# Reshaping a minibinder against a PadR C-terminal domain-containing protein

The target is a protein from Ligilactobacillus murinus, annotated as a transcription regulator PadR C-terminal domain-containing protein. The site consists mostly of β-strands, which offer backbone hydrogen bonds alongside many aromatic side chains.

Target sequence, possibly a single domain: MTKTLDDFLGTHFIYTYDNGWEYEWYAKNDHTVDYRIHRGMVAGRWVKDQPAYITMITEGVYKVAWTEPTAPELHPLFQNQIDLIACQLEYLKKRKHLLFEDSSYIQAHFGHYLILNRAIARQEGQLKWLPKTYTDLIER

Starting minibinder, 64 residues: RVYPFPRARAWLGDGPGAPPDPDADVYYVAVERESPDDVPPPSVLVSPSRAALREAARRLRALR

Folding the sequences together gives this model.
Amino acid sequence: MTKTLDDFLGTHFIYTYDNGWEYEWYAKNDHTVDYRIHRGMVAGRWVKDQPAYITMITEGVYKVAWTEPTAPELHPLFQNQIDLIACQLEYLKKRKHLLFEDSSYIQAHFGHYLILNRAIARQEGQLKWLPKTYTDLIER
Amino acid sequence: RVYPFPRARAWLGDGPGAPPDPDADVYYVAVERESPDDVPPPSVLVSPSRAALREAARRLRALR
Repeated sequence: MTKTLDDFLGTHFIYTYDNGWEYEWYAKNDHTVDYRIHRGMVAGRWVKDQPAYITMITEGVYKVAWTEPTAPELHPLFQNQIDLIACQLEYLKKRKHLLFEDSSYIQAHFGHYLILNRAIARQEGQLKWLPKTYTDLIER
Repeated sequence: RVYPFPRARAWLGDGPGAPPDPDADVYYVAVERESPDDVPPPSVLVSPSRAALREAARRLRALR
């Protein structure tokens, strides 16, 4: 039974990179893939009609290569940054609650209070900006 | 280089809306990298045969 490229076209395949990210690819034709990532900020959202080279390099072994590779490679970078910032924000909010429940203590330590609030606001802004920016990148 | 992956699940589907098939045949996937400082276009090798995949990846590395 001789395997051909047509035996691969039309398949979906799901795999996990060694960094833990699970990607699904749809081999739409020999020059196009659709993909989605199964977790994180855009979980389950299909990115369609991405240019690719799909070829059989030897019988039964297929190579899928992206000509515009930035979006799949960028997802872990964006998501790792989001996760880091979310952890930092959780710490800052817990620290604000711990330190500044008492208004007299706020008045005595007002400079630290302002610095902490500005740090929280900055991290909250980044958590809004990063998913939108990645979405804009993949939908351009 | 061939990285140890969980086995890929592969199924035929009609478009991106097709649900994953938990009983689908197993494919194996390898991400090729030569070095941390080499940034070729991203690619993967996919095969229903792990042995064929590893041999193909090995041959490609030898050509570089």

All structures and outcomes here are computed predictions, and none comes from an experiment.

The binder's first strand pairs with target His12 and Ile14, and its third strand with target Tyr62 and Val64. Each candidate makes one or two replacements in the parent, the best binder so far, and is compared with it.

## The first and third strands and their surroundings

The first candidate changes Phe5 to Tyr in the first strand and Pro48 to Leu in a loop. Phe5 has no lasting target contact, and Pro48 only grazes target Gly60. The pair is predicted to bind much more weakly and is dropped. No reliable pose emerges, and the sparse original contacts do not explain the loss.

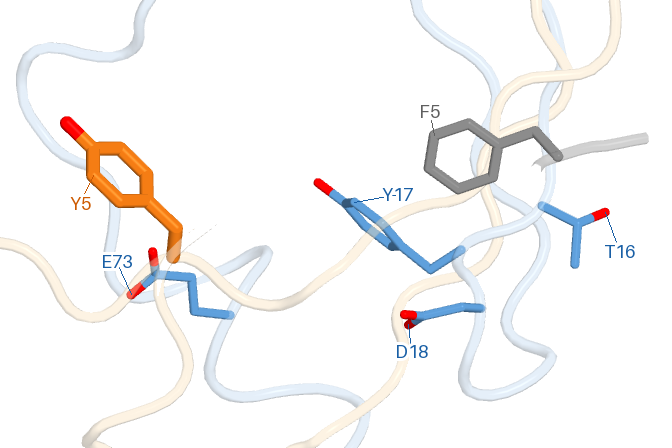
Phe5 to Tyr, overlaid on the parent's pose, with the old side chain gray, the new one orange, and target Thr16, Tyr17, Asp18 and Glu73 blue. Here and below, any dashes link polar atoms that lie close in one sampled model; only those that persist from model to model count as bonds in the text.

Next come Asp14 to Tyr and Ser47 to Asp. Asp14, in a loop, brushes target Tyr26, while third-strand Ser47 hydrogen-bonds to the backbone of target Gly60 and rests on target Val61. The replacements are predicted to weaken binding, so the parent stays. The pose is uncertain, but aspartate cannot donate a hydrogen bond as the serine hydroxyl can, which may contribute.

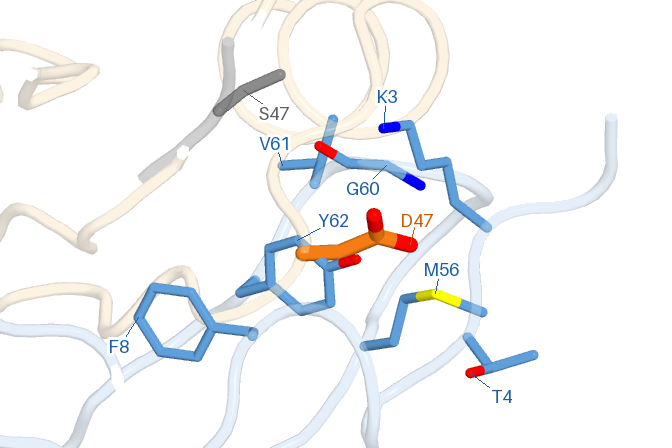
Ser47 to Asp, overlaid on the parent's pose near target Phe8, Gly60, Val61 and Tyr62.

Leu45 to Tyr alters a third-strand residue lying against target Ile57 and Lys63, and Ala56 to Val alters a helix residue touching target Val61. Together they are predicted to diminish binding sharply, and neither is kept. The binder cannot be placed with confidence. Both side chains grow, so crowding is one possible cause.

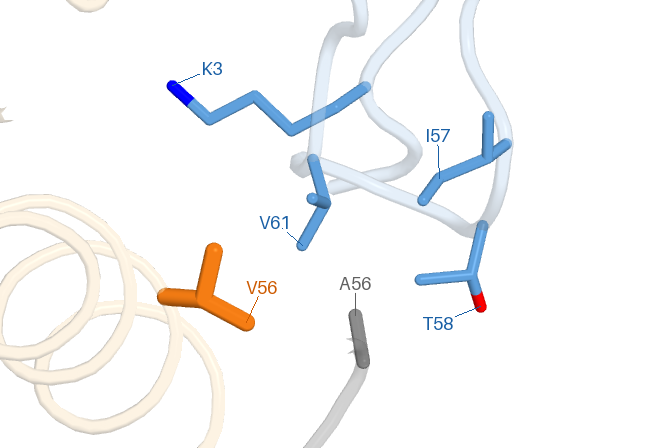
Ala56 to Val, overlaid on the parent's pose beside target Ile57, Thr58 and Val61.

Another candidate combines Ala8 to Pro with Ser47 to Asp. First-strand Ala8 lightly touches target Ile14 and Tyr15, and Ser47 engages target Gly60 and Val61. This design is predicted to bind more weakly and is set aside, with no dependable pose. Asp47 is now a suspect in two losses, although proline could distort the strand by itself.

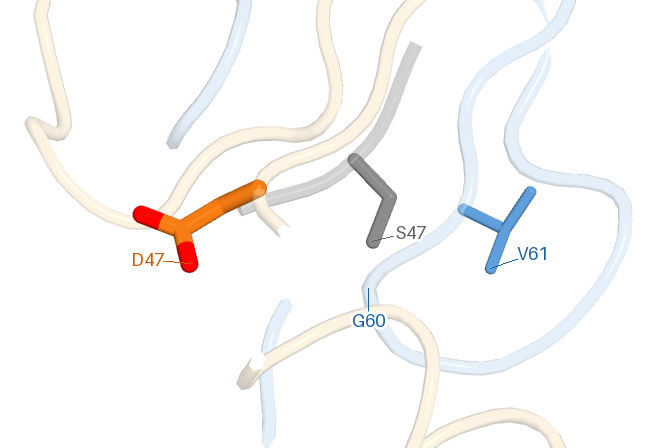
Ser47 to Asp, overlaid on the parent's pose with target Gly60 and Val61.

Ala8 to Met and Leu12 to Arg both fall in the first strand, where Ala8 skims target Ile14 and Tyr15 and Leu12 leans on target Thr11. The combination is predicted to strengthen binding and becomes the parent. Met8 lies against target Phe13 and Tyr15, and Arg12 hydrogen-bonds to the backbone of target Asp7 and Leu9. Binder Asp38, Val39 and Pro40 also gain contacts, while binder Val46 loses target Phe13. Arginine's long reach and hydrogen-bond donors plausibly suit exposed backbone carbonyls, but this candidate cannot separate the two replacements.

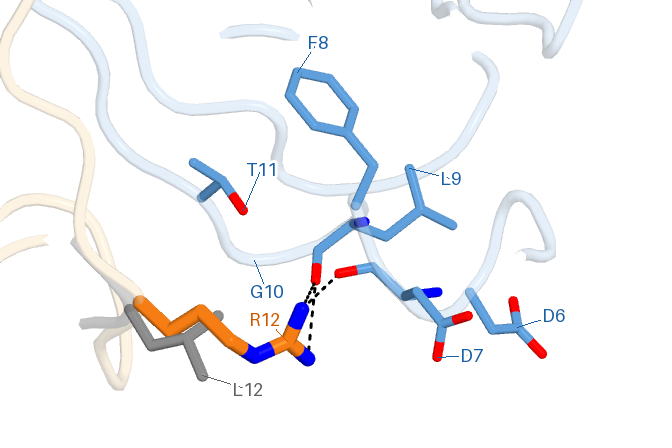
Leu12 to Arg beside the target stretch from Asp6 to Thr11.

Trp11 to Phe and Val44 to Pro involve both strand pairings. Trp11 pairs its backbone with target His12 and covers target His12, Ile14 and Glu24, while Val44 pairs with target Val64. The candidate is predicted to bind far more weakly and is discarded. There is no trustworthy pose, but proline lacks the amide hydrogen used in strand pairing, and phenylalanine offers less surface than tryptophan. Either could matter.

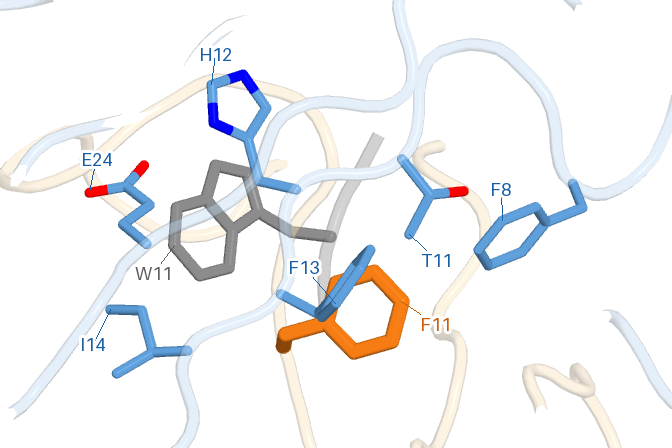
Trp11 to Phe, overlaid on the parent's pose near target His12, Phe13, Ile14 and Glu24.

## The aromatic face and the rim

Glu32 to Asp shortens a second-strand side chain that has no persistent target contact. Binding is predicted to stay about the same, and the parent keeps Glu32. Asp32 finds no steady partner either, which probably explains the indifference.

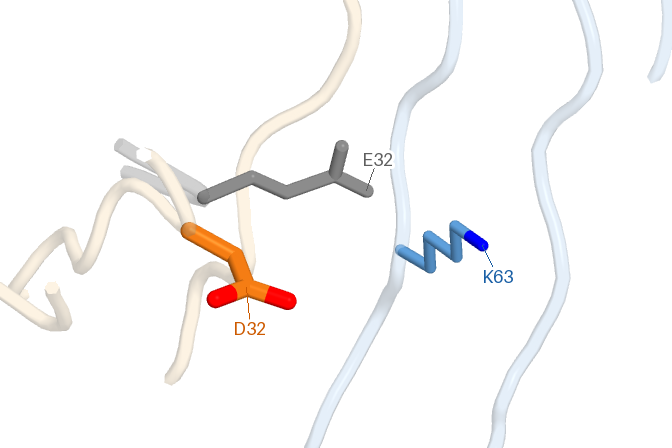
Glu32 to Asp, shown with target Lys63.

Met8 to Phe comes with Val44 to Ala. Met8 contacts target Phe13 and Tyr15, and Val44 pairs with target Val64. These replacements are predicted to diminish binding and are not adopted. Phe8 touches target Phe13 and Ile14, Ala44 keeps the backbone bond, and binder Asp38 loses its bond to target Asn19. Alanine's lower preference for strands or a poorer fit of the rigid ring might be responsible.

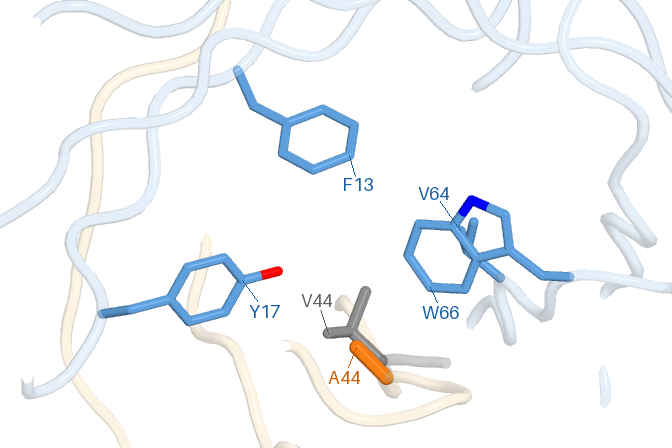
Val44 to Ala among target Phe13, Tyr17, Val64 and Trp66.

The next pair is Ala10 to Glu and Pro16 to Val. First-strand Ala10 sits on target Phe13. Pro16, in the following loop, nestles against target Tyr26, Asp34 and Trp46, and its backbone hydrogen-bonds to that tryptophan. The candidate is predicted to bind more weakly, leaving the parent in place. The pose shifts: Glu10 has no stable contact, Val16 makes only glancing ones, and binder Arg9 no longer pairs with target Ile14. A charge facing an aromatic ring, or the loss of proline's fit, could have displaced the binder.

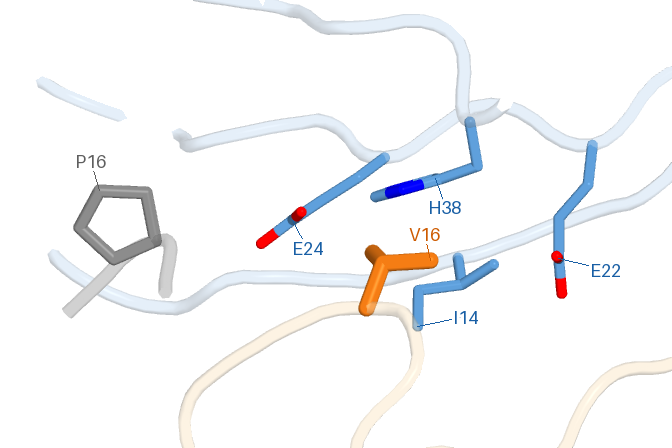
Pro16 to Val near target Ile14, Glu22, Glu24 and His38, with the parent overlaid on the new pose.

Asp38 to Glu lengthens a loop residue whose backbone hydrogen-bonds to target Asn19. It is predicted to leave binding essentially unchanged and is not carried forward. Glu38 gives up that bond and approaches the similarly charged target Glu73, suggesting that this position contributes little.

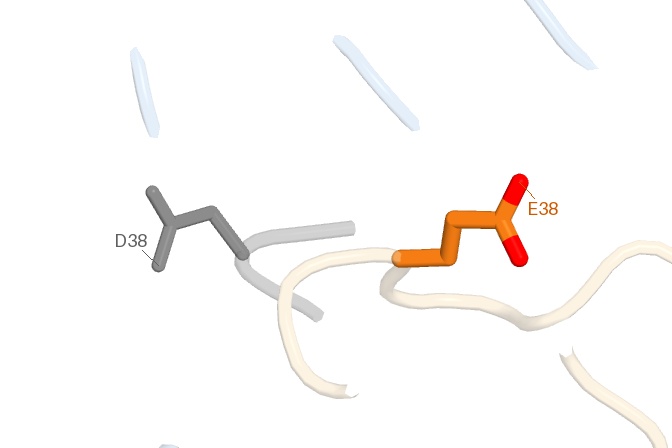
Asp38 to Glu, with the parent overlaid on the new pose and no target residue near enough to draw.

Arg12 to Glu reverses the charge of the residue bonded to the backbone of target Asp7 and Leu9. This single replacement is predicted to weaken binding, so arginine stays. Glu12 merely brushes target Thr11, and binder residues 38 to 40 lose contacts, though binder Pro42 and Val46 gain some. Glutamate cannot donate hydrogen bonds to carbonyls and may be repelled by target Asp6 and Asp7, which supports a role for arginine itself.

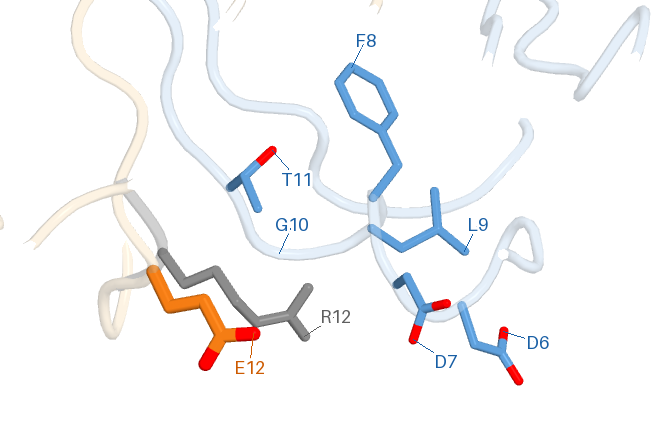
Arg12 to Glu alongside target Asp6, Asp7, Leu9 and Thr11.

In the helix, Ala52 to His enlarges a residue just within reach of target Val61. The candidate is predicted to bind about as tightly as the parent, which is retained. His52 only skims target Glu59 and Val61, apparently too lightly to matter.

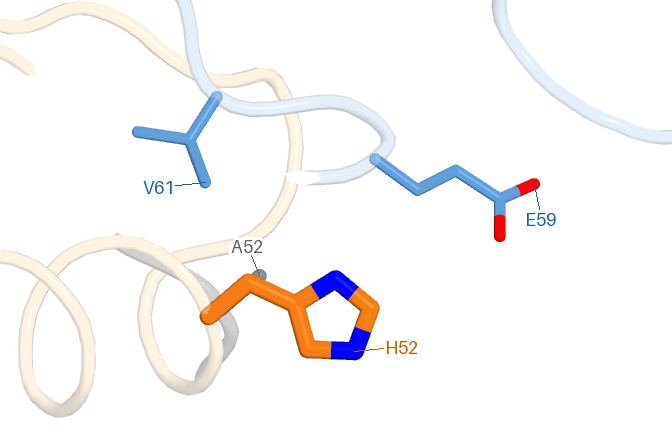
Ala52 to His next to target Glu59 and Val61.

## Along the first strand

Pro6 to Tyr is paired with Met8 to Ala. Pro6 touches target Tyr15, and Met8 touches target Phe13 and Tyr15. The pair is predicted to boost binding, and both pass into the new parent. Tyr6 extends along target Tyr15, Thr16, Tyr17 and Asp18, while Ala8 still meets target Tyr15. Binder Val46 trades packing against target Tyr62 for Phe13, and binder Asp38 loses its hydrogen bond. The broad tyrosine ring is a plausible source of the gain, though it is not tested alone, and methionine appears dispensable in this setting.

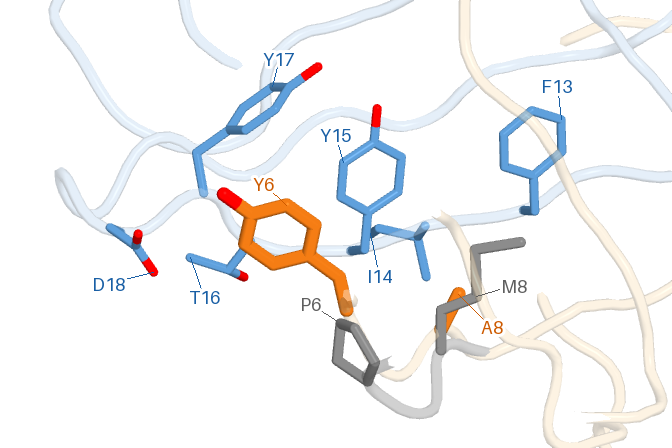
Pro6 to Tyr and Met8 to Ala along the target stretch from Phe13 to Asp18.

Pro4 to Asp changes an early first-strand residue with no regular target partner. The result is predicted to bind more tightly and takes over as parent. Asp4 lies near target Asp18, where like charges should repel, and binder Pro42 gains contact with target Trp66. The local contacts do not explain the improvement.

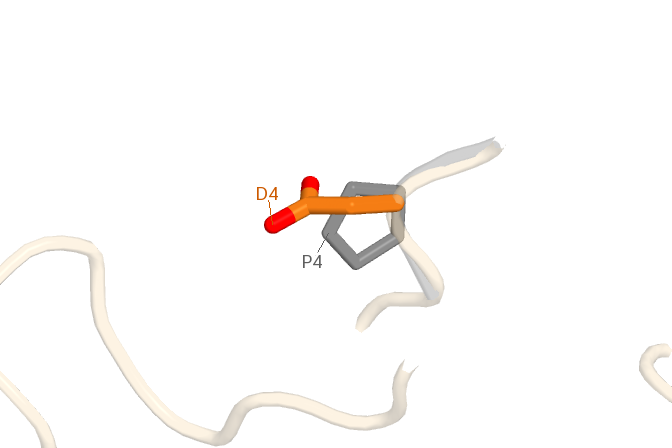
Pro4 to Asp, with no target residue close enough to appear.

Trp11 to Tyr and Arg12 to Tyr alter adjacent residues. Trp11 covers target His12, Ile14 and Glu24, and Arg12 bonds to the backbone of target Asp7 and Leu9. The replacements are predicted to weaken binding and are left behind. Tyr11 preserves the old contacts and adds a hydrogen bond to target Glu24, but Tyr12 simply rests on target Gly10. Binder Pro16 also loses its contacts with target Tyr26 and Asp34 and its bond to target Trp46. The lost arginine and loop interactions probably outweigh the new bond.

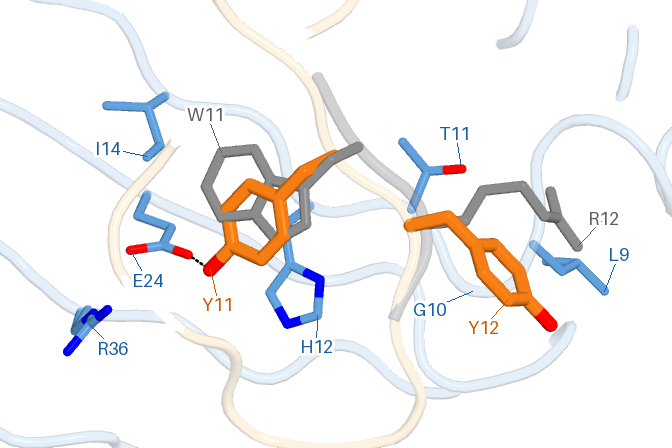
Trp11 to Tyr and Arg12 to Tyr with target Gly10, His12, Ile14 and Glu24.

Arg12 to His is combined with Leu60 to Arg. Arg12 holds the backbone of target Asp7 and Leu9, while Leu60, in the helix, grazes target Ile57. This candidate is predicted to bind much more weakly, and the parent stands. No pose is reliable. Histidine may be too short to reach arginine's partners, or the new charge may disturb the helix's packing.

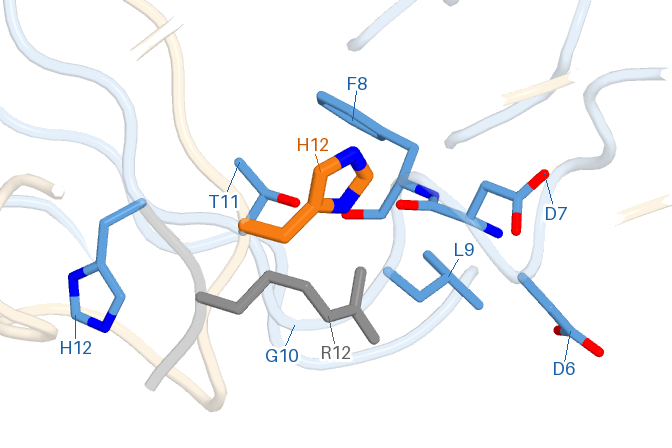
Arg12 to His, overlaid on the parent's pose beside the target stretch from Asp6 to His12.

Tyr6 to Val accompanies Gly13 to Val. Tyr6 lies along target Tyr15, Thr16 and Tyr17, and Gly13, just past the strand, makes a backbone hydrogen bond with target Gly10. The two are predicted to diminish binding, so neither is retained. Val6 reaches only target Tyr15, while Val13 touches target His12 but loses the backbone bond. Binder Pro16 also loses its bond to target Trp46. A new salt bridge from binder Glu32 to target Lys63 and a hydrogen bond from binder Arg33 to target Tyr17 seem insufficient to offset the smaller side chain and altered loop.

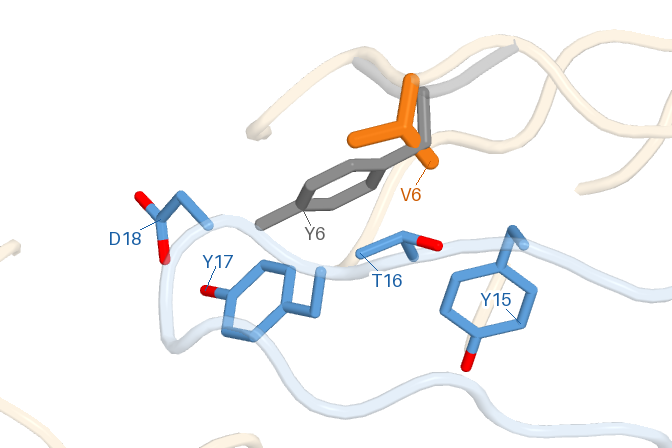
Tyr6 to Val against target Tyr15, Thr16, Tyr17 and Asp18.

## The whole interface

The best design carries Pro4 to Asp, Pro6 to Tyr and Leu12 to Arg, with position 8 back at alanine. It is predicted to bind far more tightly than the starting design, and its interface is modelled with confidence.

Final sequence: RVYDFYRARAWRGDGPGAPPDPDADVYYVAVERESPDDVPPPSVLVSPSRAALREAARRLRALR

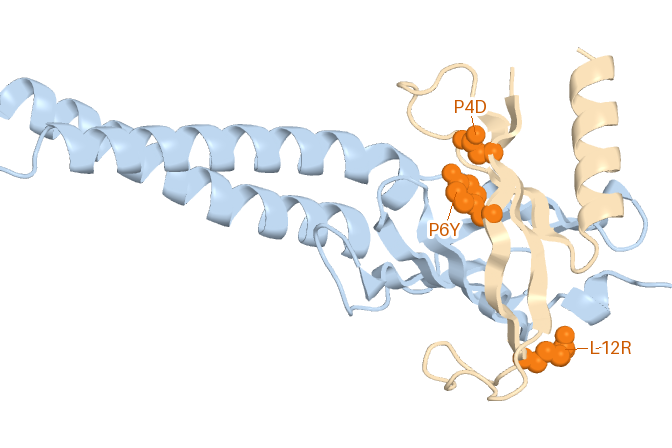
The final complex, with the target pale blue, the binder pale orange, and the side chains that differ from the start as orange spheres.

The predictions favor a binder that pairs backbones with the target in two places: binder Arg9, Trp11 and Gly13 with target Ile14, His12 and Gly10, and binder Pro42, Val44 and Val46 with target Trp66, Val64 and Tyr62. On that frame, they favor a long hydrogen-bond donor at binder position 12 and, for unclear reasons, aspartate over proline at 4. Paired replacements suggest, less firmly, large aromatics at binder positions 6 and 11, small side chains at 10 and 56, glycine at 13, proline at 16, aliphatic side chains at 44 and 45, and serine at 47.

The predictions disfavor glutamate at binder position 12, along with combinations that put proline at 8 or 44, acids at 10 or 47, or extra bulk facing target Ile57 and Val61. The replacements tried at binder rim positions 32, 38 and 52 make little predicted difference.